# Side-chain replacements in a minibinder against a MoaD/ThiS family protein

The target is a MoaD/ThiS family protein from Chitinophagaceae.

Target sequence: MDITVLFFGQLAELADTNETVFQSVIDTDALKIQLQQKYPPFADAAYIIAVNKIVTDQNIPLFNGATVALLPPFSGG

Starting binder: MSLAELRRLLRRLKREQRRDKRKYMRFIQRYLNAMGDDLDPEQLAELDAGVRRYVKIDEPIDRRIQAVEREIAELEAQ

The two are predicted to dock like this:
């Protein structure tokens, strides 16, 4: 089970790439944990999550072939 | 500037920031919806460029808000 993660804006610099693949990630909360494990600066970063082109602020399940975009937030947010 | 004037300025700046945040969020969603399922690198680069431009627009507004908040805090501490 693979999901594709895309990094936009300064998040690409934090990850030193614009794209990576994660395996065995059941939901967006689990993804957040694996992000900071693989890319330690993400423990302190803020970002917007879009799953399959839909921006969400809730924990949602992830399925094989999902594409997750991470984008910088606007200030105050 | 008086405390009252600073508070009015802060409210105005925050309204501007919220408006710009809504424009950014609409841009993201509109661009994601327009992208094909093939994740075309040119389309991804265009989204990235727009994201970076919006973040750059926000920086001076946020700095002004923080400066006004500091000034209010200083006056309230007197």
């Amino acid at each position: 089970m693979d999901i594709t993660v895309l990094f936009f804006g300064q998040l690409a610099e934090l990850a030193d790439t614009n794209e990576t693949v994660f395996q065995s990630v059941i939901d967006t909360d689990a993804l957040k944990i694996q992000l900071q494990q693989k890319y330690p600066p993400f423990a302190d970063a803020a970002y917007i999550i879009a799953v399959n082109k839909i921006v969400t602020d809730q924990n949602i399940p992830l399925f094989n072939g999902a594409t997750v975009a991470l984008l910088p937030p606007f200030s105050g947010g | 500037m008086s405390l009252a004037e600073l508070r009015r300025l802060l409210r105005r700046l925050k309204r501007e920031q919220r408006r710009d945040k809504r424009k950014y969020m609409r841009f993201i969603q509109r661009y994601l919806n327009a992208m094909g399922d093939d994740l075309d690198p040119e389309q991804l680069a265009e989204l990235d460029a727009g994201v970076r431009r919006y973040v750059k627009i926000d920086e001076p507004i946020d700095r002004r808000i923080q400066a006004v908040e500091r000034e209010i805090a200083e006056l309230e501490a007197q």

All structures and binding changes here are predicted, not measured.

## Step 1: D58K

The binder's D58, in helix 2, touches target F74 and S75 and hydrogen-bonds to the serine's side chain and backbone. Does D58K alter binding relative to the parent, meaning the best design so far?

Result: It doesn't appear to in the prediction, so the starting design stays. K58 keeps the F74 contact and a hydrogen bond to S75, suggesting that negative charge is dispensable here.

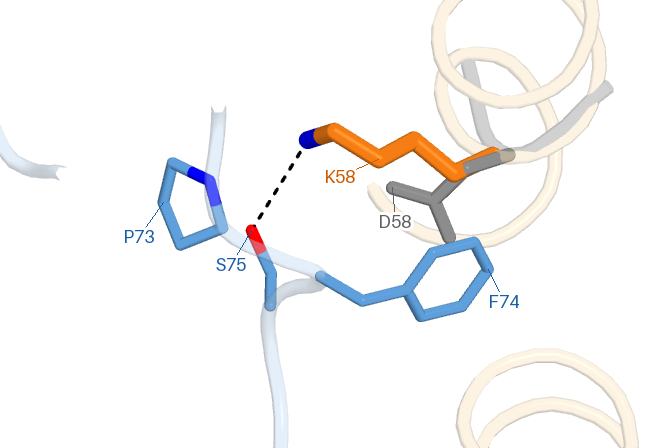
D58K beside target P73, F74 and S75, with the old side chain gray, the new one orange and target residues blue. In every panel, a dashed line is a polar contact in that particular model; a bond that most other predictions lack is treated as absent in the text.

## Step 2: L32F

The binder's L32, in helix 1, rests against target K53. Is the L32F variant going to bind worse?

Result: No, about equally in the model, and the parent stays. The larger ring also reaches target A50, while binder Q29 loses its hydrogen bond to target V55.

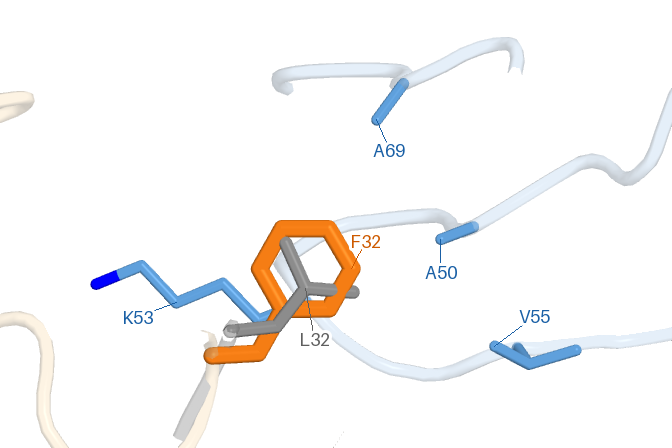
L32F with target A50, K53, V55 and A69.

## Step 3: Y24V

In helix 1, binder Y24 lies against target P72 and F74 and hydrogen-bonds to the P72 backbone. Is Y24V better, worse or the same as the parent?

Result: Predicted binding is far worse, and Y24 stays. The variant cannot be placed reliably on the target. Valine probably lacks the necessary reach, and it has no hydroxyl to donate that bond.

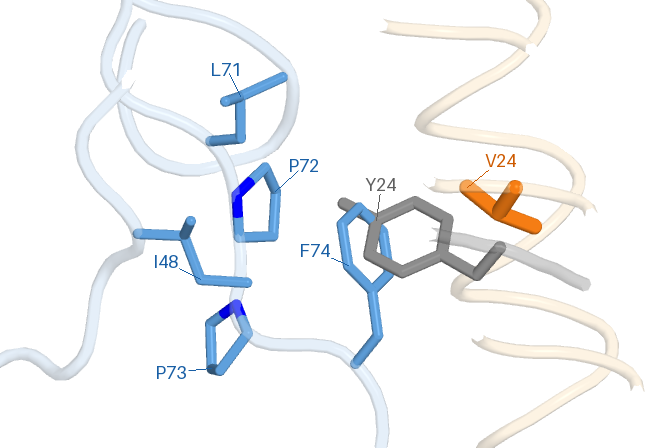
Y24V with target I48, L71, P72, P73 and F74.

## Step 4: I28L, V51W, Y54L and D62Y

Binder I28, in helix 1, touches target L71. In helix 2, V51, Y54 and D62 meet target P72, F74 and S75, respectively. Which binds more strongly, the parent or the variant with these replacements?

Result: The parent is predicted to, by far, and is kept. No dependable pose emerges. Tryptophan may crowd P72, but no single replacement can be blamed.

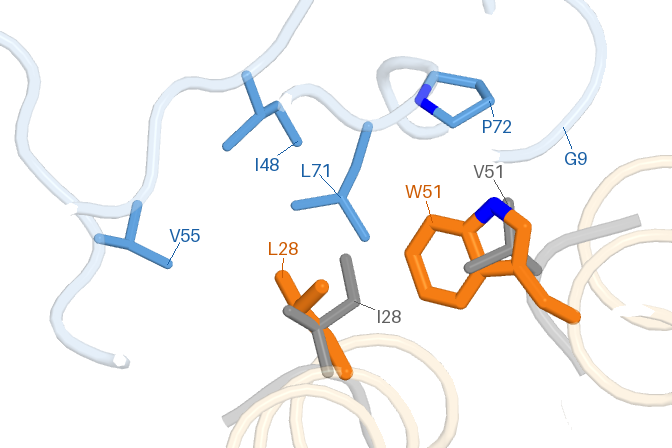
V51W and I28L with target G9, I48, V55, L71 and P72.

## Step 5: L47E

The binder's L47, in helix 2, sits against target F8. Does L47E affect binding?

Result: It seems to: predicted binding weakens sharply, so L47 stays. The binding geometry becomes uncertain. A likely cause is the cost of stripping water from a carboxylate beside a nonpolar ring.

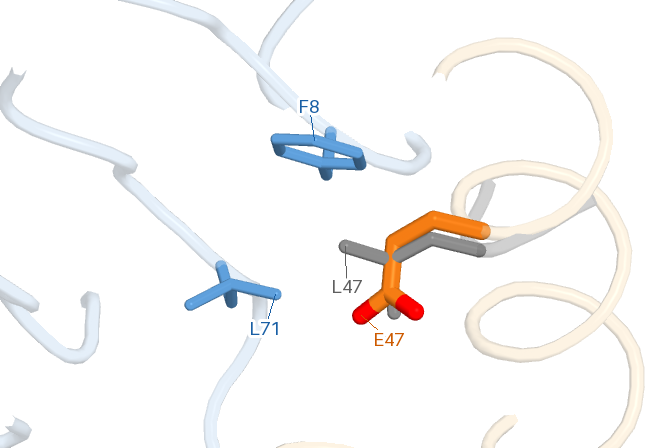
L47E with target F8 and L71.

## Step 6: V55M

The binder's V55, in helix 2, touches target P72. Is the V55M variant going to bind worse?

Result: No, it is predicted to bind better and becomes the parent. M55 spans target P72, P73 and F74, while binder Y24 gains contact with target P73 and binder L39 with target T67. The long, flexible methionine probably follows this target loop more closely than valine can.

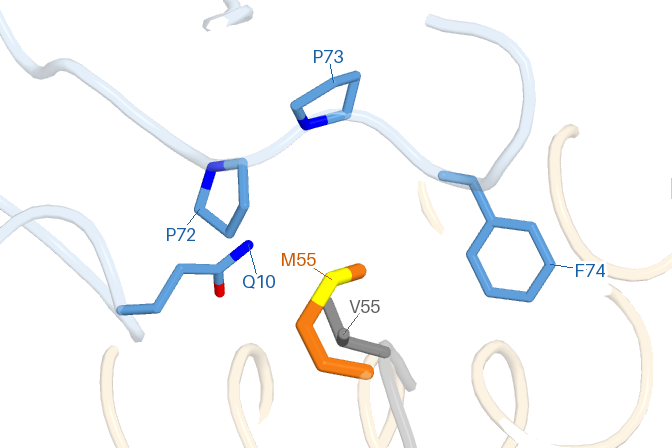
V55M with target Q10, P72, P73 and F74.

## Step 7: D20K, I28Y, L32K and R52M

Binder D20, I28 and L32, in helix 1, touch target F74, L71 and K53, respectively. R52, in helix 2, hydrogen-bonds to target G9 and forms a salt bridge with target E13. Is this variant better, worse or the same?

Result: Far worse in the prediction, with no reliable pose, and it is dropped. Methionine cannot form the salt bridge and K32 may repel target K53, though neither effect is isolated.

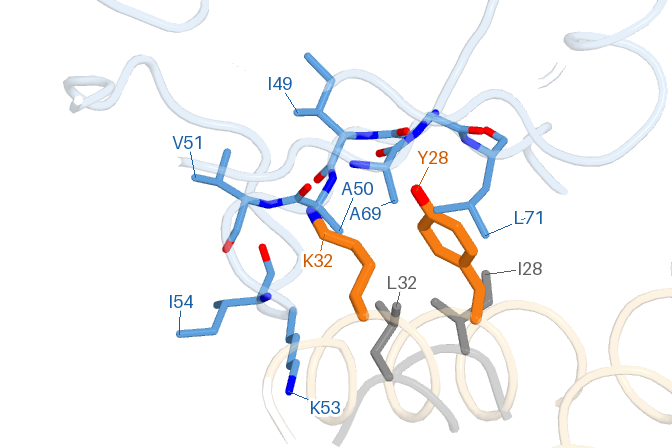
I28Y and L32K laid onto the parent's pose, near target residues including I48, A50, K53 and L71.

## Step 8: D20N, Y24R, V51Q and M55V

Binder D20, Y24, V51 and M55 all contact the target's P72–F74 stretch. Which binds more strongly, this variant or the parent?

Result: The parent, by a wide computed margin, so it stays. The variant's placement is uncertain. It undoes the helpful methionine and puts more polar groups beside nonpolar rings, and either could contribute.

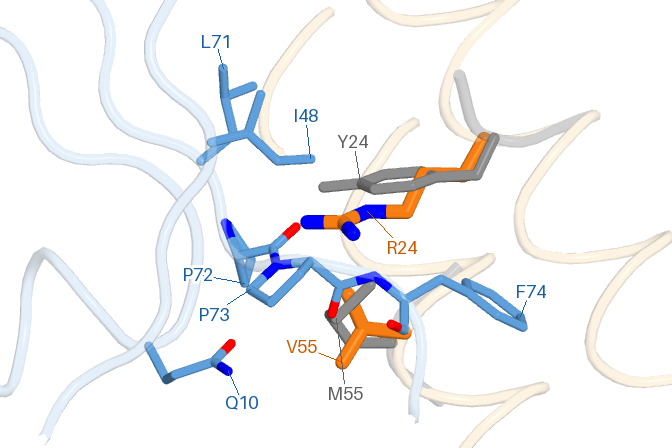
Y24R and M55V laid onto the parent's pose, with target Q10, I48 and L71–F74.

## Step 9: L39F

L39, in the binder loop following helix 1, touches target T67. Does L39F affect binding?

Result: It doesn't appear to in the model, and the parent stays. F39 reaches target L6 and K53 as well as T67, so broader contact alone does not guarantee a gain.

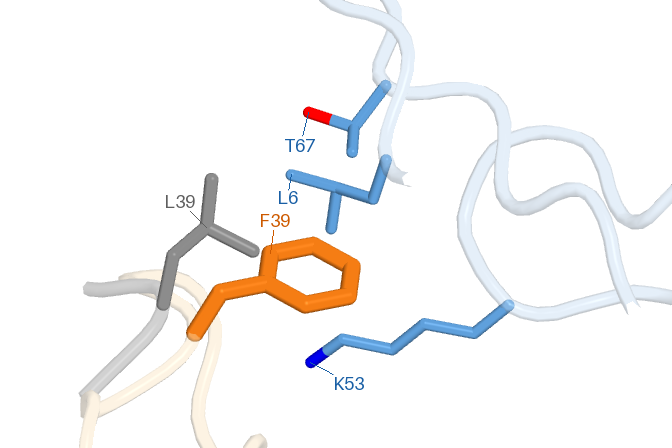
L39F with target L6, K53 and T67.

## Step 10: Y54A

The binder's Y54 leans on target F74. Is the Y54A variant going to bind worse?

Result: Yes, predicted binding is worse, so Y54 stays. Alanine only grazes F74, and binder Q17 loses contact with it. The tyrosine ring probably helps shield F74 from water.

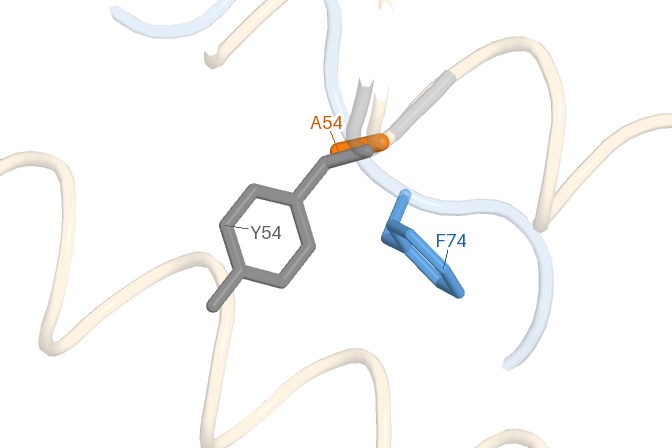
Y54A with target F74.

## Step 11: D62N

The binder's D62 touches target S75. Is D62N better, worse or the same as the parent?

Result: About the same in the prediction, and D62 stays. The similarly sized asparagine keeps the contact, suggesting that the charge matters little.

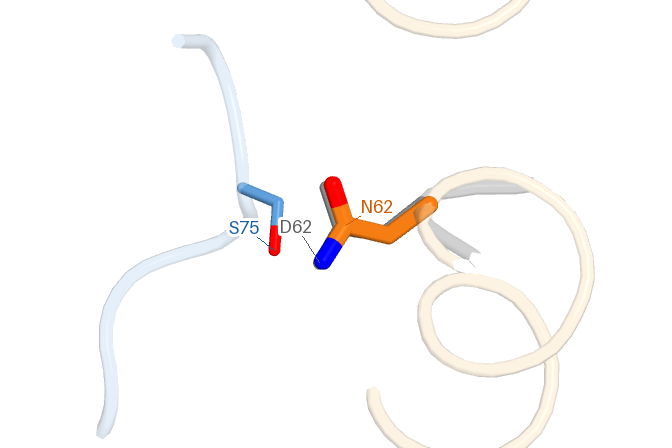
D62N with target S75.

## Step 12: D58H

Binder D58 still touches target F74 and hydrogen-bonds to target S75. Which binds more strongly, D58H or the parent?

Result: The parent is predicted to, and stays. H58 keeps the bond to the serine's backbone but loses the one to its side chain. Binder Q17 and Y24 also lose contact with target S75 and P73, respectively. The side-chain bond, which the tolerated lysine retains, may explain the difference.

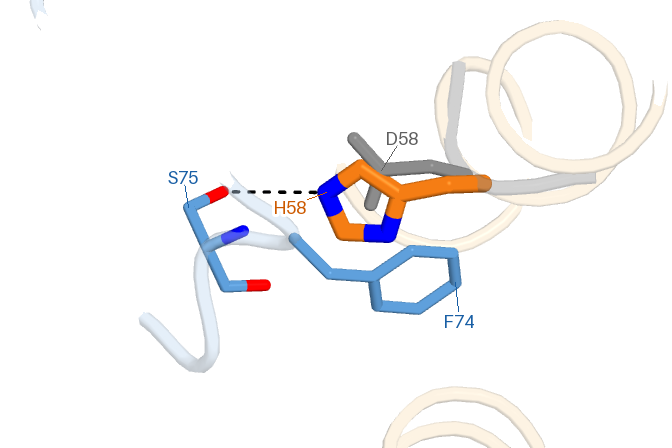
D58H with target F74 and S75.

## Step 13: R63G

The binder's R63, in helix 2, makes no lasting contact with the target. Does R63G affect binding?

Result: It isn't predicted to, and the parent stays. G63 also remains clear of the target. Glycine can destabilize helices, but no penalty shows here.

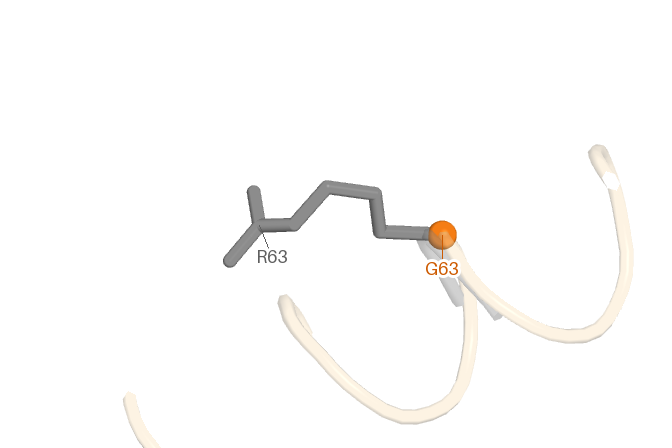
R63G, with no target residue near enough to draw.

## Step 14: L47Y

Binder L47 lies against target F8. Is the L47Y variant going to bind worse?

Result: Yes, far worse in the model, so L47 stays. Y47 scarcely meets F8, and binder L39 loses target T67. Together with L47E, this suggests a site suited to a compact, nonpolar side chain.

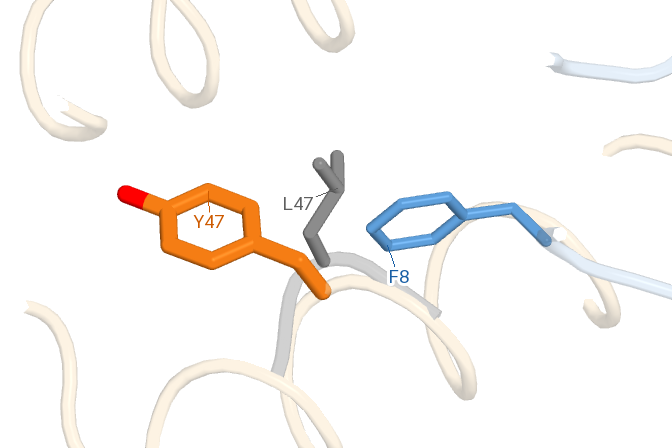
L47Y with target F8.

## Step 15: Y31S, L32F, L39F and D58K

Binder Y31, in helix 1, has no persistent target contact. L32 touches target K53, L39 target T67, and D58 target F74 and S75. Is this variant better, worse or the same?

Result: Better in the prediction, and it becomes the parent. S31 stays off the target. F32 meets target A50, K53 and A69, F39 meets target L6, K53 and T67, and K58 touches F74 and hydrogen-bonds to S75. Target K53 loses its salt bridge to binder D37 and bonds to the backbone of binder D38 instead of M35. Binder L44 gains target L6.

The phenylalanines may cooperate around K53. However, L32F, L39F and D58K each look neutral alone and Y31S is never tried alone, so none earns individual credit.

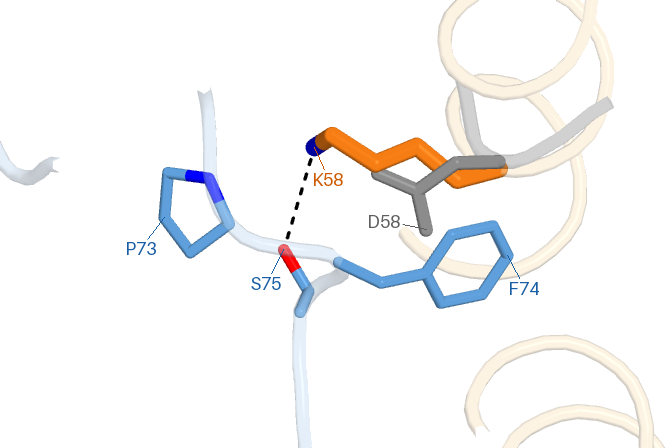
D58K with target P73, F74 and S75.

## Step 16: Q17H

Binder Q17, in helix 1, touches target S75 and G76 and hydrogen-bonds to the backbone of target G77. Which binds more strongly, Q17H or the parent?

Result: Neither; they look equivalent in the model, and Q17 stays. H17 rests on target F74 and S75, perhaps offsetting the lost hydrogen bond.

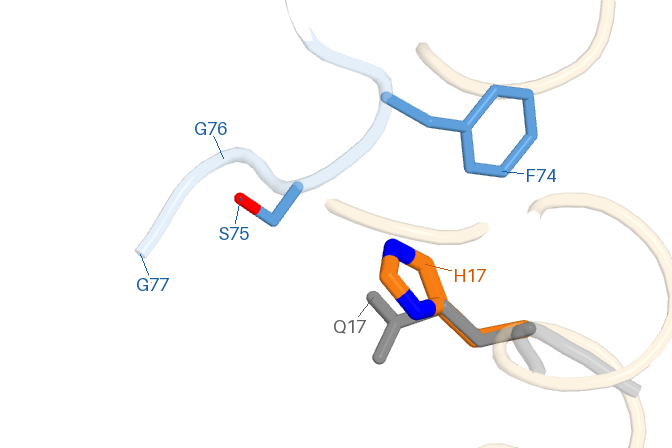
Q17H with target F74, S75, G76 and G77.

## Step 17: Y24L

Binder Y24 touches target F74 and hydrogen-bonds to the backbone of target P72. Does Y24L affect binding?

Result: It seems to: predicted binding weakens greatly, and Y24 stays. Leucine merely brushes P72, and binder Y54 and M55 lose F74. As with valine, hydrophobicity alone apparently cannot replace tyrosine's ring and hydroxyl.

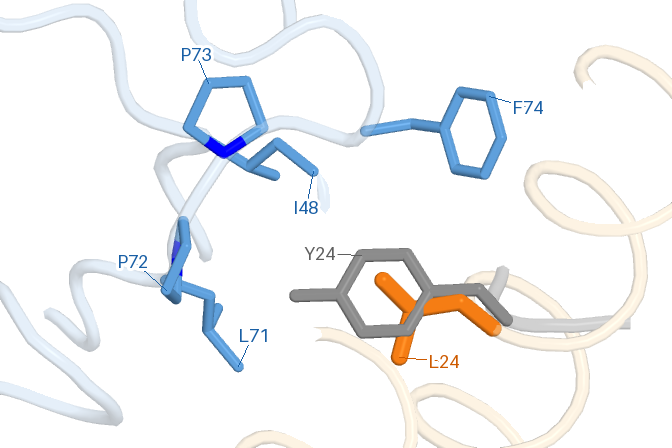
Y24L with target I48, L71, P72, P73 and F74.

## Step 18: F32N, G36I, L47I and K58L

Binder F32 covers target A50, K53 and A69, and the loop backbone at binder G36 bonds to K53. Binder L47 touches target F8 and L71, while K58 engages target F74 and S75. Is this variant going to bind worse?

Result: Yes, far worse by prediction, and it is dropped. N32 loses A69 but bonds to the backbone of target I54. I36 touches K53 without the hydrogen bond, I47 loses L71, and L58 only skims F74. The losses may add up, but their shares cannot be separated.

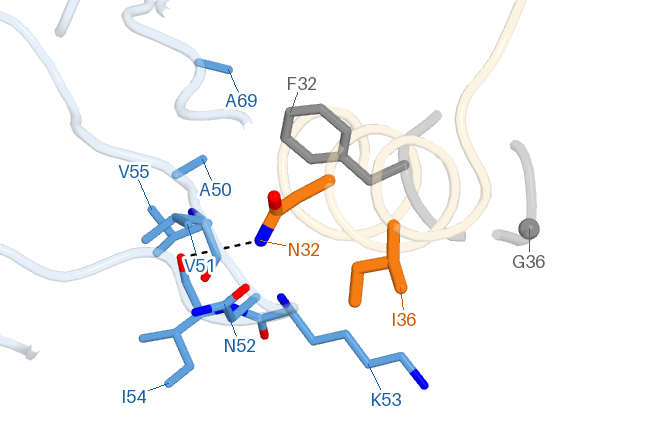
F32N and G36I with target A50–V55 and A69.

## Step 19: D48F, R52K, Y54F and K58R

In binder helix 2, D48 touches target F8, R52 pairs with target E13, and both hydrogen-bond to the backbone of target G9. Binder Y54 and K58 touch target F74, with K58 also bonding to target S75. Is this variant better, worse or the same?

Result: Worse in the prediction, so the parent stays. F48 touches target F8 and N18, K52 has no lasting contact, F54 keeps F74, and R58 bonds to the target backbone at P73 and F74. Losing the G9 and E13 interactions is a plausible cause, though not an isolated one.

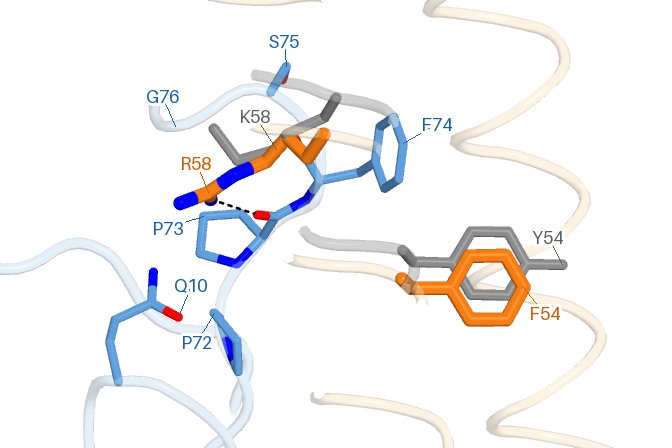
K58R and Y54F with target Q10 and P72–G76.

## The resulting design

The best design, from step 15, carries Y31S, L32F, L39F, V55M and D58K. It is predicted to bind far better than the start.

Final binder: MSLAELRRLLRRLKREQRRDKRKYMRFIQRSFNAMGDDFDPEQLAELDAGVRRYMKIKEPIDRRIQAVEREIAELEAQ

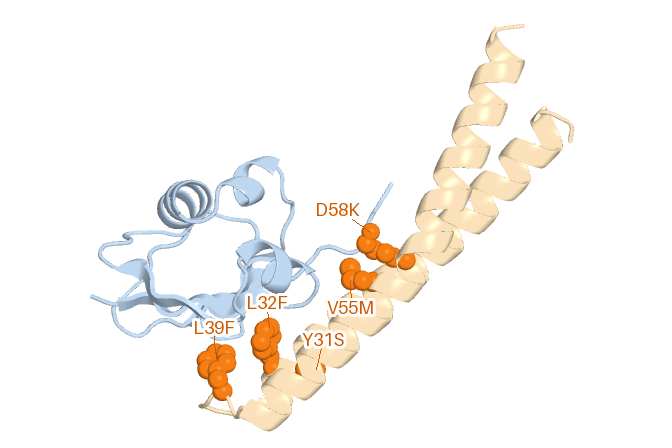
The final complex, with the target pale blue, the binder pale orange and side chains that differ from the start as orange spheres.

## What this target wants from a binder

The predictions favor enclosing the target's P72–F74 stretch with tyrosine at binder position 24, methionine at 55 and a large side chain such as tyrosine at 54, while leucine at 47 covers target F8. Evidence from combined replacements, which is less direct, supports phenylalanines at binder positions 32 and 39 around target K53, and keeping binder D48 and R52 near target G9 and E13.

Binder position 58 accepts aspartate or lysine, both of which bond to the side chain of target S75, and positions 17, 62 and 63 tolerate the single replacements tried. The predictions argue against valine or leucine at 24, glutamate or tyrosine at 47, alanine at 54 and histidine at 58.